Redesigning a nanobody against an OmpA family protein

The target is an OmpA family protein from an unclassified Cupriavidus, and its sequence here may represent just one domain. The nanobody's site spans several strands, neighbouring loops and part of a helix.

Target sequence: MGAGIALLCILAYFLYRQHNDNQALVREVEQLSARVLSEQASMDQRMARLLAPEIASGTTSLGKTGDRVFLLFSSDSGFAANSAVIKPQLARQLDQLGTVLDDTDGLVTVIGHADASLGAYNGEAVNLALSQARAMAVGRYLQEKGAAGGRITVLGRGSADPIADNGTETGRALNRRIEIVIDRSRRDAAPATSGGPPTRADTSHRR

Starting nanobody: EVQLVESGGGLVQAGGSLRLSCVASGINSGLDSIAWYRQPPGNERDWVATIRYGMLFYADSVKGRFTVSRDNAKNTLYLQMNSLEPEDTATYYCWDYDRKIWGQGTLVTVSS

Predicted starting complex, target first:
Amino acid sequence: MGAGIALLCILAYFLYRQHNDNQALVREVEQLSARVLSEQASMDQRMARLLAPEIASGTTSLGKTGDRVFLLFSSDSGFAANSAVIKPQLARQLDQLGTVLDDTDGLVTVIGHADASLGAYNGEAVNLALSQARAMAVGRYLQEKGAAGGRITVLGRGSADPIADNGTETGRALNRRIEIVIDRSRRDAAPATSGGPPTRADTSHRR
Amino acid sequence: EVQLVESGGGLVQAGGSLRLSCVASGINSGLDSIAWYRQPPGNERDWVATIRYGMLFYADSVKGRFTVSRDNAKNTLYLQMNSLEPEDTATYYCWDYDRKIWGQGTLVTVSS
């Protein structure tokens, strides 16, 4: 009778201690998780702060969905016509972005876009080549600054993925852009599919 | 089958406000890349606004008066239209860039 009670008390003490150790470990994991989430939230806040003048002027836009952060840079302000040479304003923005990208485990994709204007010289082949060249220039710039290491991929989309109407100059100006996607859900993801995902997204309303 | 359904159209006096809704049926993902268009009577369809991954873009004619917002819990996109003018009279459509589908439209009439 007494030996049985003593044994139950010893077992209860061990179970209590193991429970307390497990609770401490759970709290530690929760604290680490909260720090990781706080750092990701501060990444888009840091970007918004660093790029605030360009966001206010409308030459740069910042968005997010889930674990992905999106940046849109106006190609008109970033490059001369028909050129992939990065202008100083865009270079400064990419320098600022590079300070943030070193703090992320995410995959970085640089996507070039063009408009679909009437009378475009040699049409879509020119759009694709220029958008690709611009994306490559931006990607190389970020990589040479040591940003994101080897986690940068580049893709030209030509006029295939508009965000506004190509029938208006305002819409065409919005479509002439560099998009940068930072996806923190993919820490060591393989490079994006070669040649990019072929969306035959004809959002043209020319008909 | 995926469908977009607009609602909230009606008759309003100049200077008034309306809020349009665009609801996606049969979709469990949010409305990430959606545009509002409008077609005035007897005219071509004009771009109004785009939301793309939380980024907002507006046509010059509506900037400052119209606001796009999203309620992910309801899978609904809103177009808040303030300071309405008779020139805003049109059938308003939402367009899904990813799925390449139009909604059926909702009529807005602004009287002077």

Numbering is sequential along each chain, with no antibody scheme. Every change is in the binder, and every contact partner is in the target. All structures and effects described here are computed predictions of the interface, not measurements. Each mutant is built from and compared with the current lead, initially the starting nanobody.

What do R52K, Y53R and F57I do together? In CDR2, Arg52 forms a salt bridge with target Asp161, Tyr53 rests against Thr65 and Phe70, and Phe57 contacts Ser61, Leu72, Ile163 and Leu174.

Result: The mutant is predicted to impair binding greatly and cannot be placed reliably. Losing two aromatic rings from a largely hydrophobic surface may be responsible.

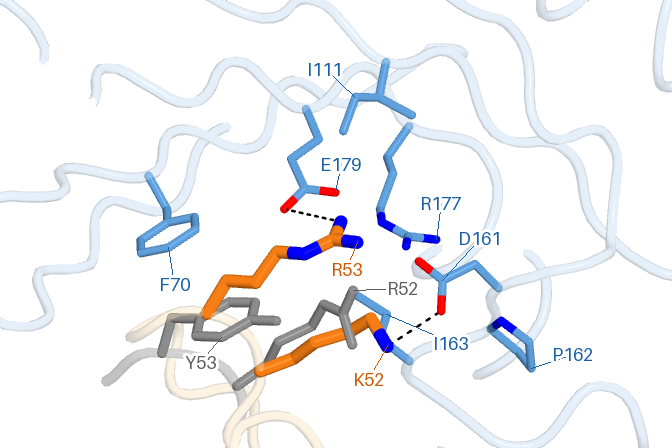
Y53R and R52K near target Phe70, Asp161 and Ile163, with old side chains gray, new ones orange and target residues blue. Dashes in these pictures mark polar contacts in a single prediction; some don't hold up in repeat predictions, and the text doesn't count them.

What if F57R replaces the ring beside target Leu72 and Leu174, while W95Y alters a CDR3 residue with no regular partner?

Result: Predicted binding is severely impaired, and the orientation is uncertain. Arginine's charge probably suits the leucines poorly, though W95Y may contribute.

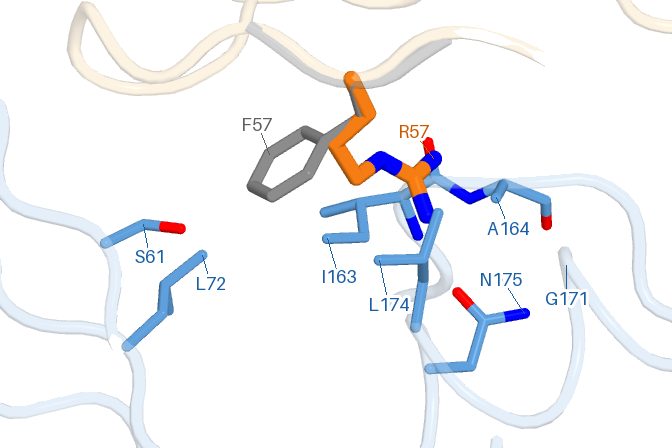
F57R, laid onto the earlier pose, beside target Leu72, Ile163 and Leu174.

How does Y53H fare alone? Besides touching target Thr65 and Phe70, Tyr53 forms a backbone-to-backbone hydrogen bond with Lys64.

Result: This change is predicted to improve binding and gives the new lead. His53 keeps those contacts and adds a hydrogen bond to Thr65, likely because its compact ring offers polar nitrogens as well as a flat face.

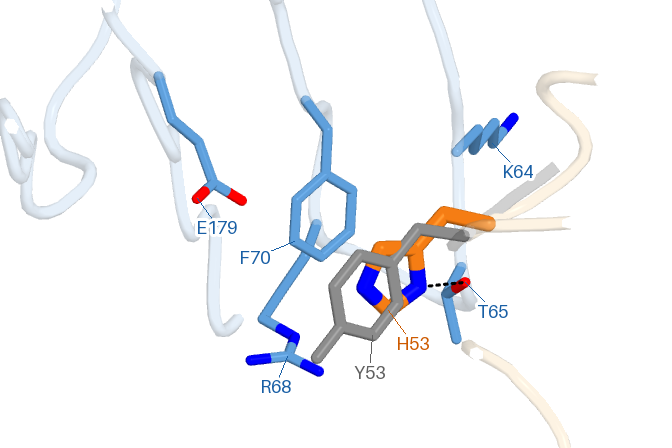
Y53H among target Lys64, Thr65 and Phe70.

What follows from D32S, M55I and F57D? Asp32 in CDR1 grazes target Thr65, Met55 in CDR2 lies along Ser61, Leu62, Gly63 and Leu72, and Phe57 covers the adjoining hydrophobic patch.

Result: Binding is predicted to be far weaker, with no dependable arrangement. Burying aspartate in that patch is one plausible cost.

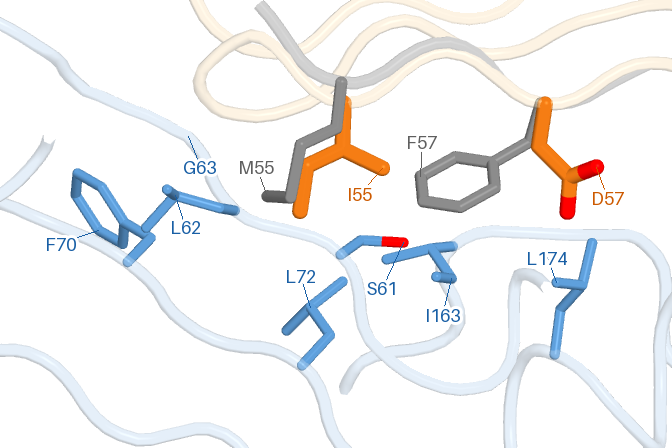
M55I and F57D, overlaid on the earlier pose, near target Ser61, Leu62 and Leu72.

What about D32T, T50F and R52V? Asp32 skims target Thr65, and Thr50 in CDR2 hydrogen bonds to the Ile163 backbone. Arg52, now without its salt bridge, touches Ile163 near Arg177.

Result: Together they greatly impair modelled binding and leave the placement unresolved. Phenylalanine adds bulk and lacks threonine's hydroxyl, which may matter so close to the target backbone.

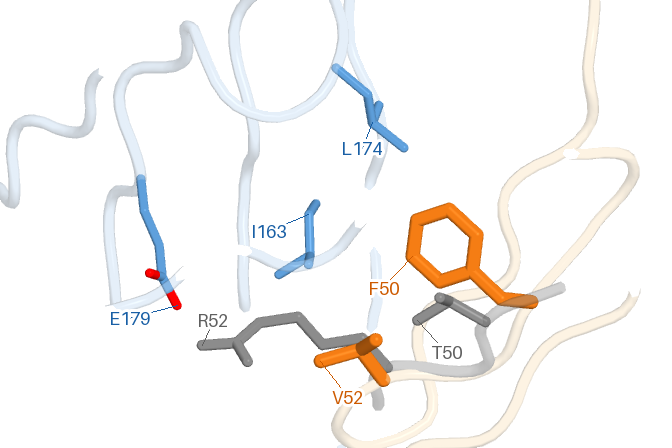
R52V and T50F with target Ile163, Leu174 and Glu179.

What happens when T50D alone replaces that partner of the target Ile163 backbone?

Result: A large impairment is predicted, without a trustworthy structure. Aspartate normally cannot donate a hydrogen bond as a hydroxyl can, and its charge is probably costly to bury.

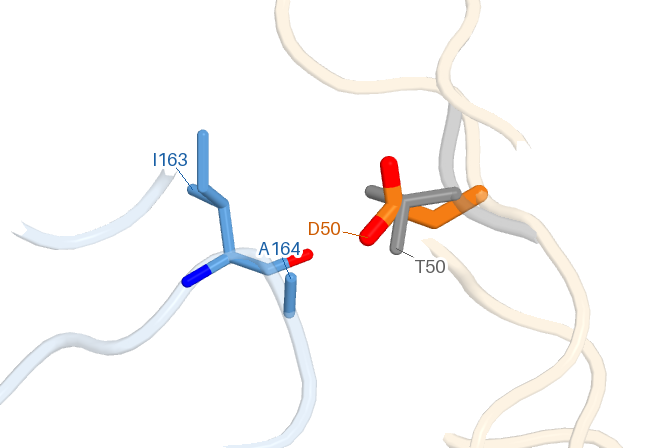
T50D, set on the earlier pose, beside target Ile163 and Ala164.

How do D32S, M55Y and Y58T combine? Met55 follows the target strand around Leu62, while Asp32 and CDR2's Tyr58 only brush Thr65 and Thr170, respectively.

Result: This mutant also sharply impairs predicted binding and yields no clear complex. A rigid tyrosine may fit the strand less readily than flexible methionine.

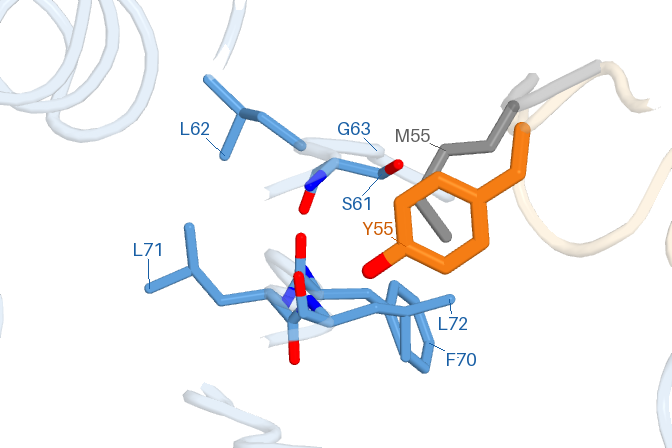
M55Y, superimposed on the earlier pose, along target Ser61, Leu62 and Gly63.

What is the effect of D32L, F57Y and Y97F? Asp32 lies at the edge of target Thr65, Phe57 covers the Leu72 patch, and Tyr97 in CDR3 touches Ile163 and bonds to its backbone.

Result: The combination is predicted to impair binding. Leu32 leans on Thr65, while His53 loses its packing there. Tyr57 bonds to Ser61 but leaves Leu72, and Phe97 loses the backbone bond. The losses apparently outweigh the gains.

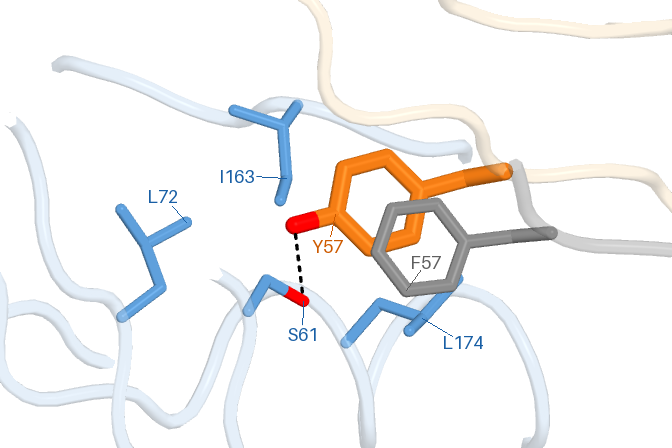
F57Y amid target Ser61, Leu72, Ile163 and Leu174.

What if T50R, F57I and Y97F replace three residues that all contact target Ile163?

Result: Computed binding is heavily impaired, and no placement is convincing. Both hydroxyls that bonded to the Ile163 backbone disappear, and arginine may crowd the loop.

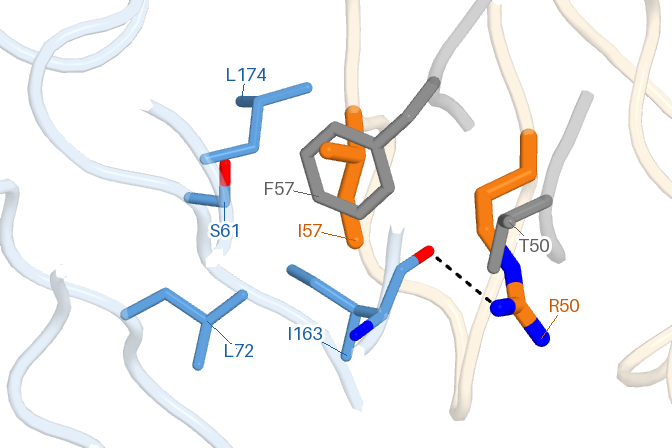
F57I and T50R near target Leu72, Ile163 and Leu174.

How does Y97F do alongside R52L? Both old residues touch target Ile163, and Arg52 sits near the similarly charged Arg177.

Result: The pair is predicted to improve binding and is carried forward. The nanobody shifts, with Phe97 still against Ile163 and Leu52 just reaching Leu72 and Ile163. Relief of charge repulsion is a plausible reason, though neither change is isolated.

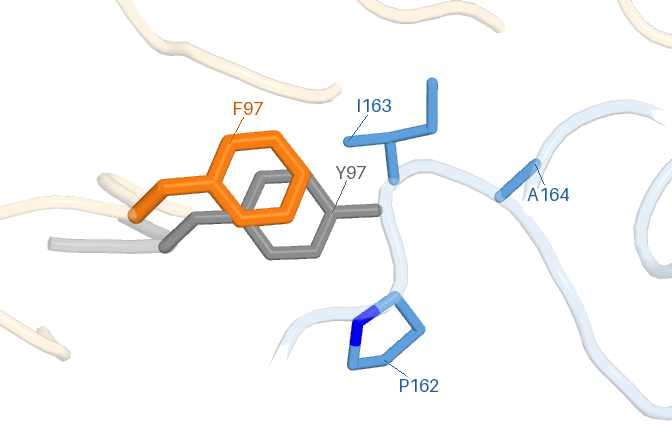
Y97F beside target Pro162, Ile163 and Ala164.

What comes of L52Y, F97W and R99K? Leu52 lightly contacts target Leu72 and Ile163, Phe97 rests on Ile163, and Arg99 in CDR3 has no consistent partner.

Result: Predicted binding improves, making this the current lead. The binder moves again. Tyr52 fits against Leu72, Ile163 and Glu179 and hydrogen bonds to Glu179, Trp97 spans Pro162 to Ala164, and Thr50 gains packing on Ile163. Lys99 remains unengaged, so the larger rings probably explain the gain.

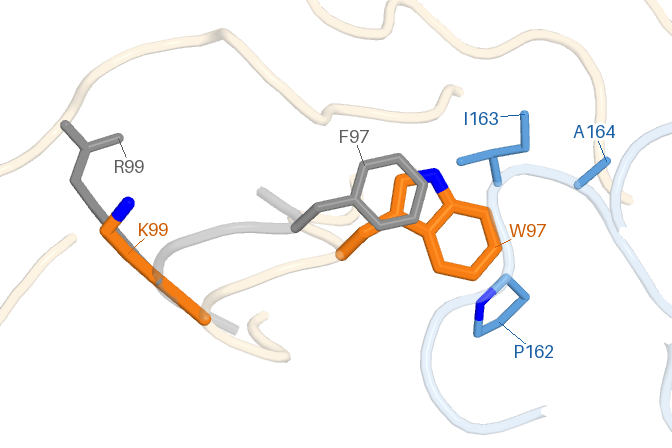
F97W and R99K with target Pro162, Ile163 and Ala164.

Where do D32N, H53N and F57Y take the design? Asp32 now hydrogen bonds to target Thr65, His53 engages Lys64, Thr65 and Phe70, and Phe57 occupies its hydrophobic patch.

Result: They are predicted to impair binding greatly. Asn32 loses its bond, and Asn53 keeps its bonds but no longer packs against Thr65. Tyr57 retains its neighbours and bonds to Ser61. A looser hold on Thr65 may contribute, but the contacts hardly explain so large a drop.

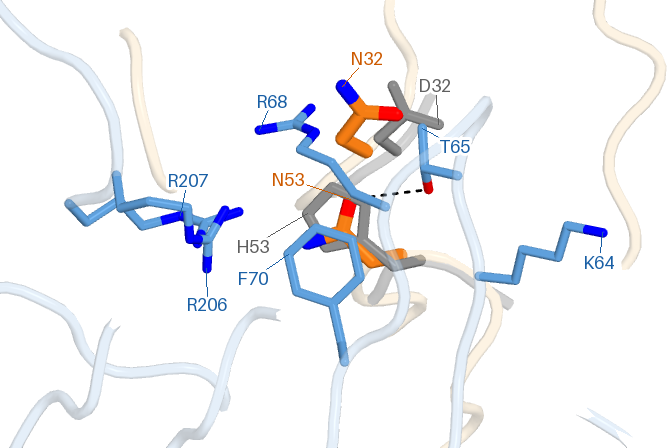
H53N and D32N around target Lys64, Thr65 and Phe70.

What about Y52W with Y58I, given that Tyr52 bonds to target Glu179 and Tyr58 grazes Thr170?

Result: Modelled binding is strongly impaired. Trp52 keeps the packing and reaches Phe70 but loses the Glu179 bond, while Ile58 makes no lasting contact. Tyrosine's hydroxyl may be worth more than extra surface, although Y58I could also matter.

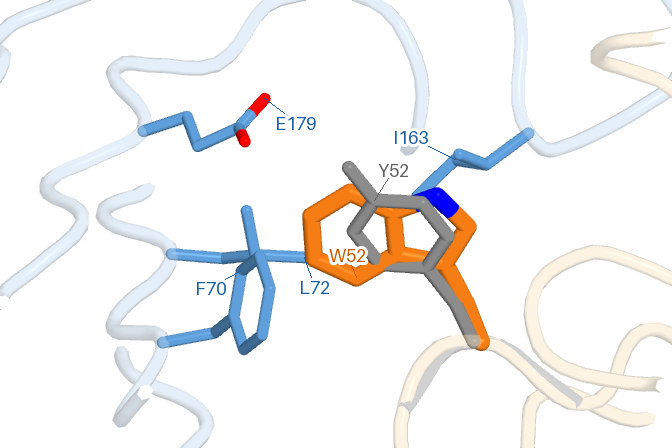
Y52W among target Phe70, Leu72, Ile163 and Glu179.

How do T50Q, Y52D and W97H behave in place of three residues gathered around target Ile163?

Result: The prediction is a major impairment, with no settled geometry. Asp52 could repel Glu179, and histidine offers the loop less surface than tryptophan.

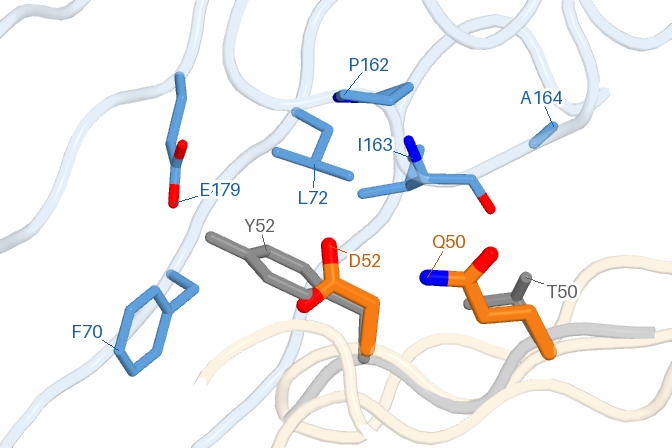
Y52D and T50Q, mapped onto the earlier pose, near target Leu72, Ile163 and Glu179.

What if T50I, Y52G and H53R replace the side chains bonded to target Ile163, Glu179 and Thr65, respectively?

Result: Binding is expected to be greatly impaired, and the complex is poorly defined. Isoleucine and glycine cannot make the old side-chain bonds, which likely contributes.

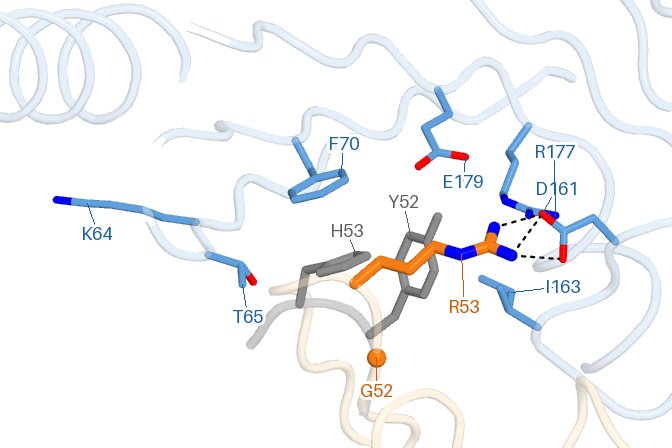
H53R and Y52G with target Thr65, Phe70, Ile163 and Glu179.

What do T50M, F57T and W97L bring? All three old residues touch target Ile163, with Phe57 also reaching Leu72 and Trp97 reaching Pro162.

Result: They markedly impair predicted binding, by a wide margin. The nanobody shifts: Met50 touches Ile163, Thr57 bonds to its backbone, and Leu97 meets Asp161. In the framework, Trp47 trades target Leu174 for Ile163, and Asp60 loses its bond to Thr170. Binder Lys100 also approaches positively charged Arg157. Lost aromatic packing may drive this rearrangement.

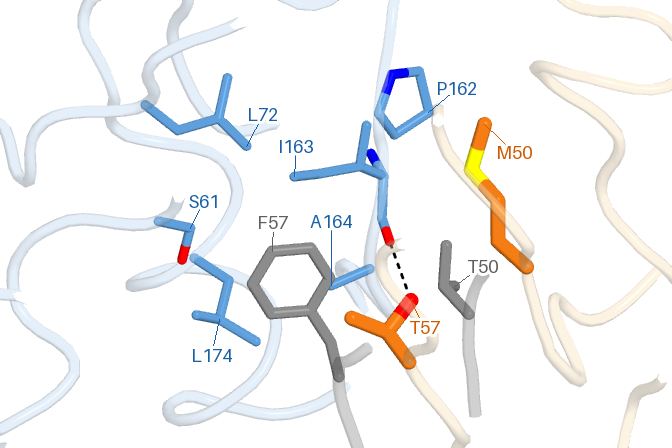
F57T and T50M near target Leu72, Ile163 and Leu174.

How does exchanging rings through H53Y, F57Y and W97Y turn out? His53 bonds to target Thr65, Phe57 contacts the Leu72 patch, and Trp97 covers Pro162 to Ala164.

Result: Severely impaired binding is predicted. Tyr57 bonds to Ser61 and Tyr97 to the Ile163 backbone, but the Thr65 bond goes, as does packing on Ser61, Leu72 and Ala164. The new hydrogen bonds seem poor compensation.

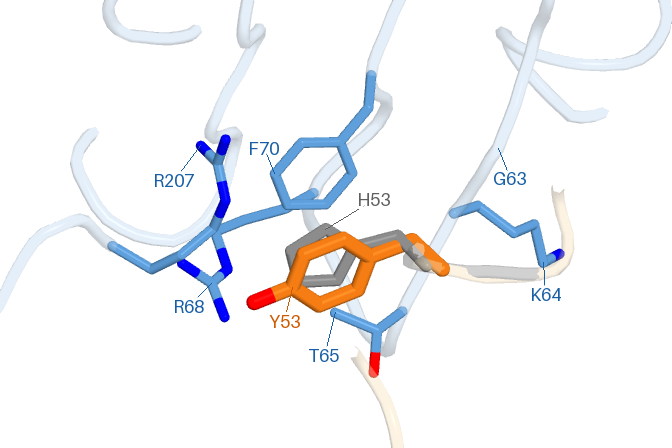
H53Y beside target Lys64, Thr65 and Phe70.

What happens with G30N, I34V and T50S? Gly30 and Ile34 in CDR1 have no stable partners, while Thr50 touches target Ile163 and bonds to its backbone.

Result: The mutant is predicted to improve binding and becomes the lead. Ser50 keeps the bond but loses the packing, and Asn30 and Val34 make no steady contact. The contacts do not explain the gain.

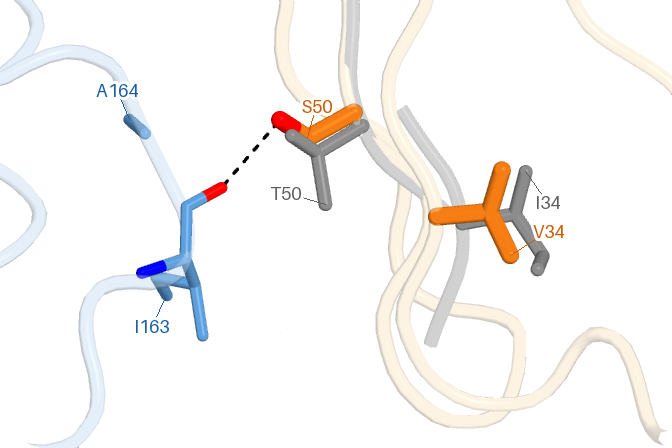
T50S and I34V with target Ile163 and Ala164.

This is the best design overall, predicted to bind far better than the start. It carries G30N, I34V, T50S, R52Y, Y53H, Y97W and R99K.

Final nanobody: EVQLVESGGGLVQAGGSLRLSCVASGINSNLDSVAWYRQPPGNERDWVASIYHGMLFYADSVKGRFTVSRDNAKNTLYLQMNSLEPEDTATYYCWDWDKKIWGQGTLVTVSS

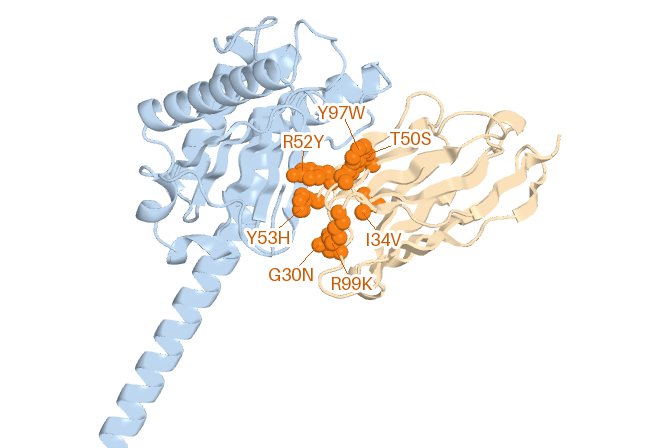
The final complex, with the target pale blue, the binder pale orange and side chains that differ from the start as orange spheres.

The predictions favor a binder that surrounds target Ile163 and covers the neighbouring strands, mainly through CDR2. They prefer a small hydroxyl side chain at position 50 for the Ile163 backbone, tyrosine at 52 for Glu179, and histidine at 53 for Thr65. Flexible Met55, aromatic Phe57 and broad Trp97 supply hydrophobic packing. The framework adds Trp47 against target Ala164, Asp165 and Leu174, with Tyr37 bonding to Asp165 and Asp60 to Thr170.

The predictions disfavor charge or bulk at 50, charge at 52, and replacing Met55 or Phe57, even with tyrosine. Only Y53H and T50D are tested alone, so the other preferences are inferred from combined changes.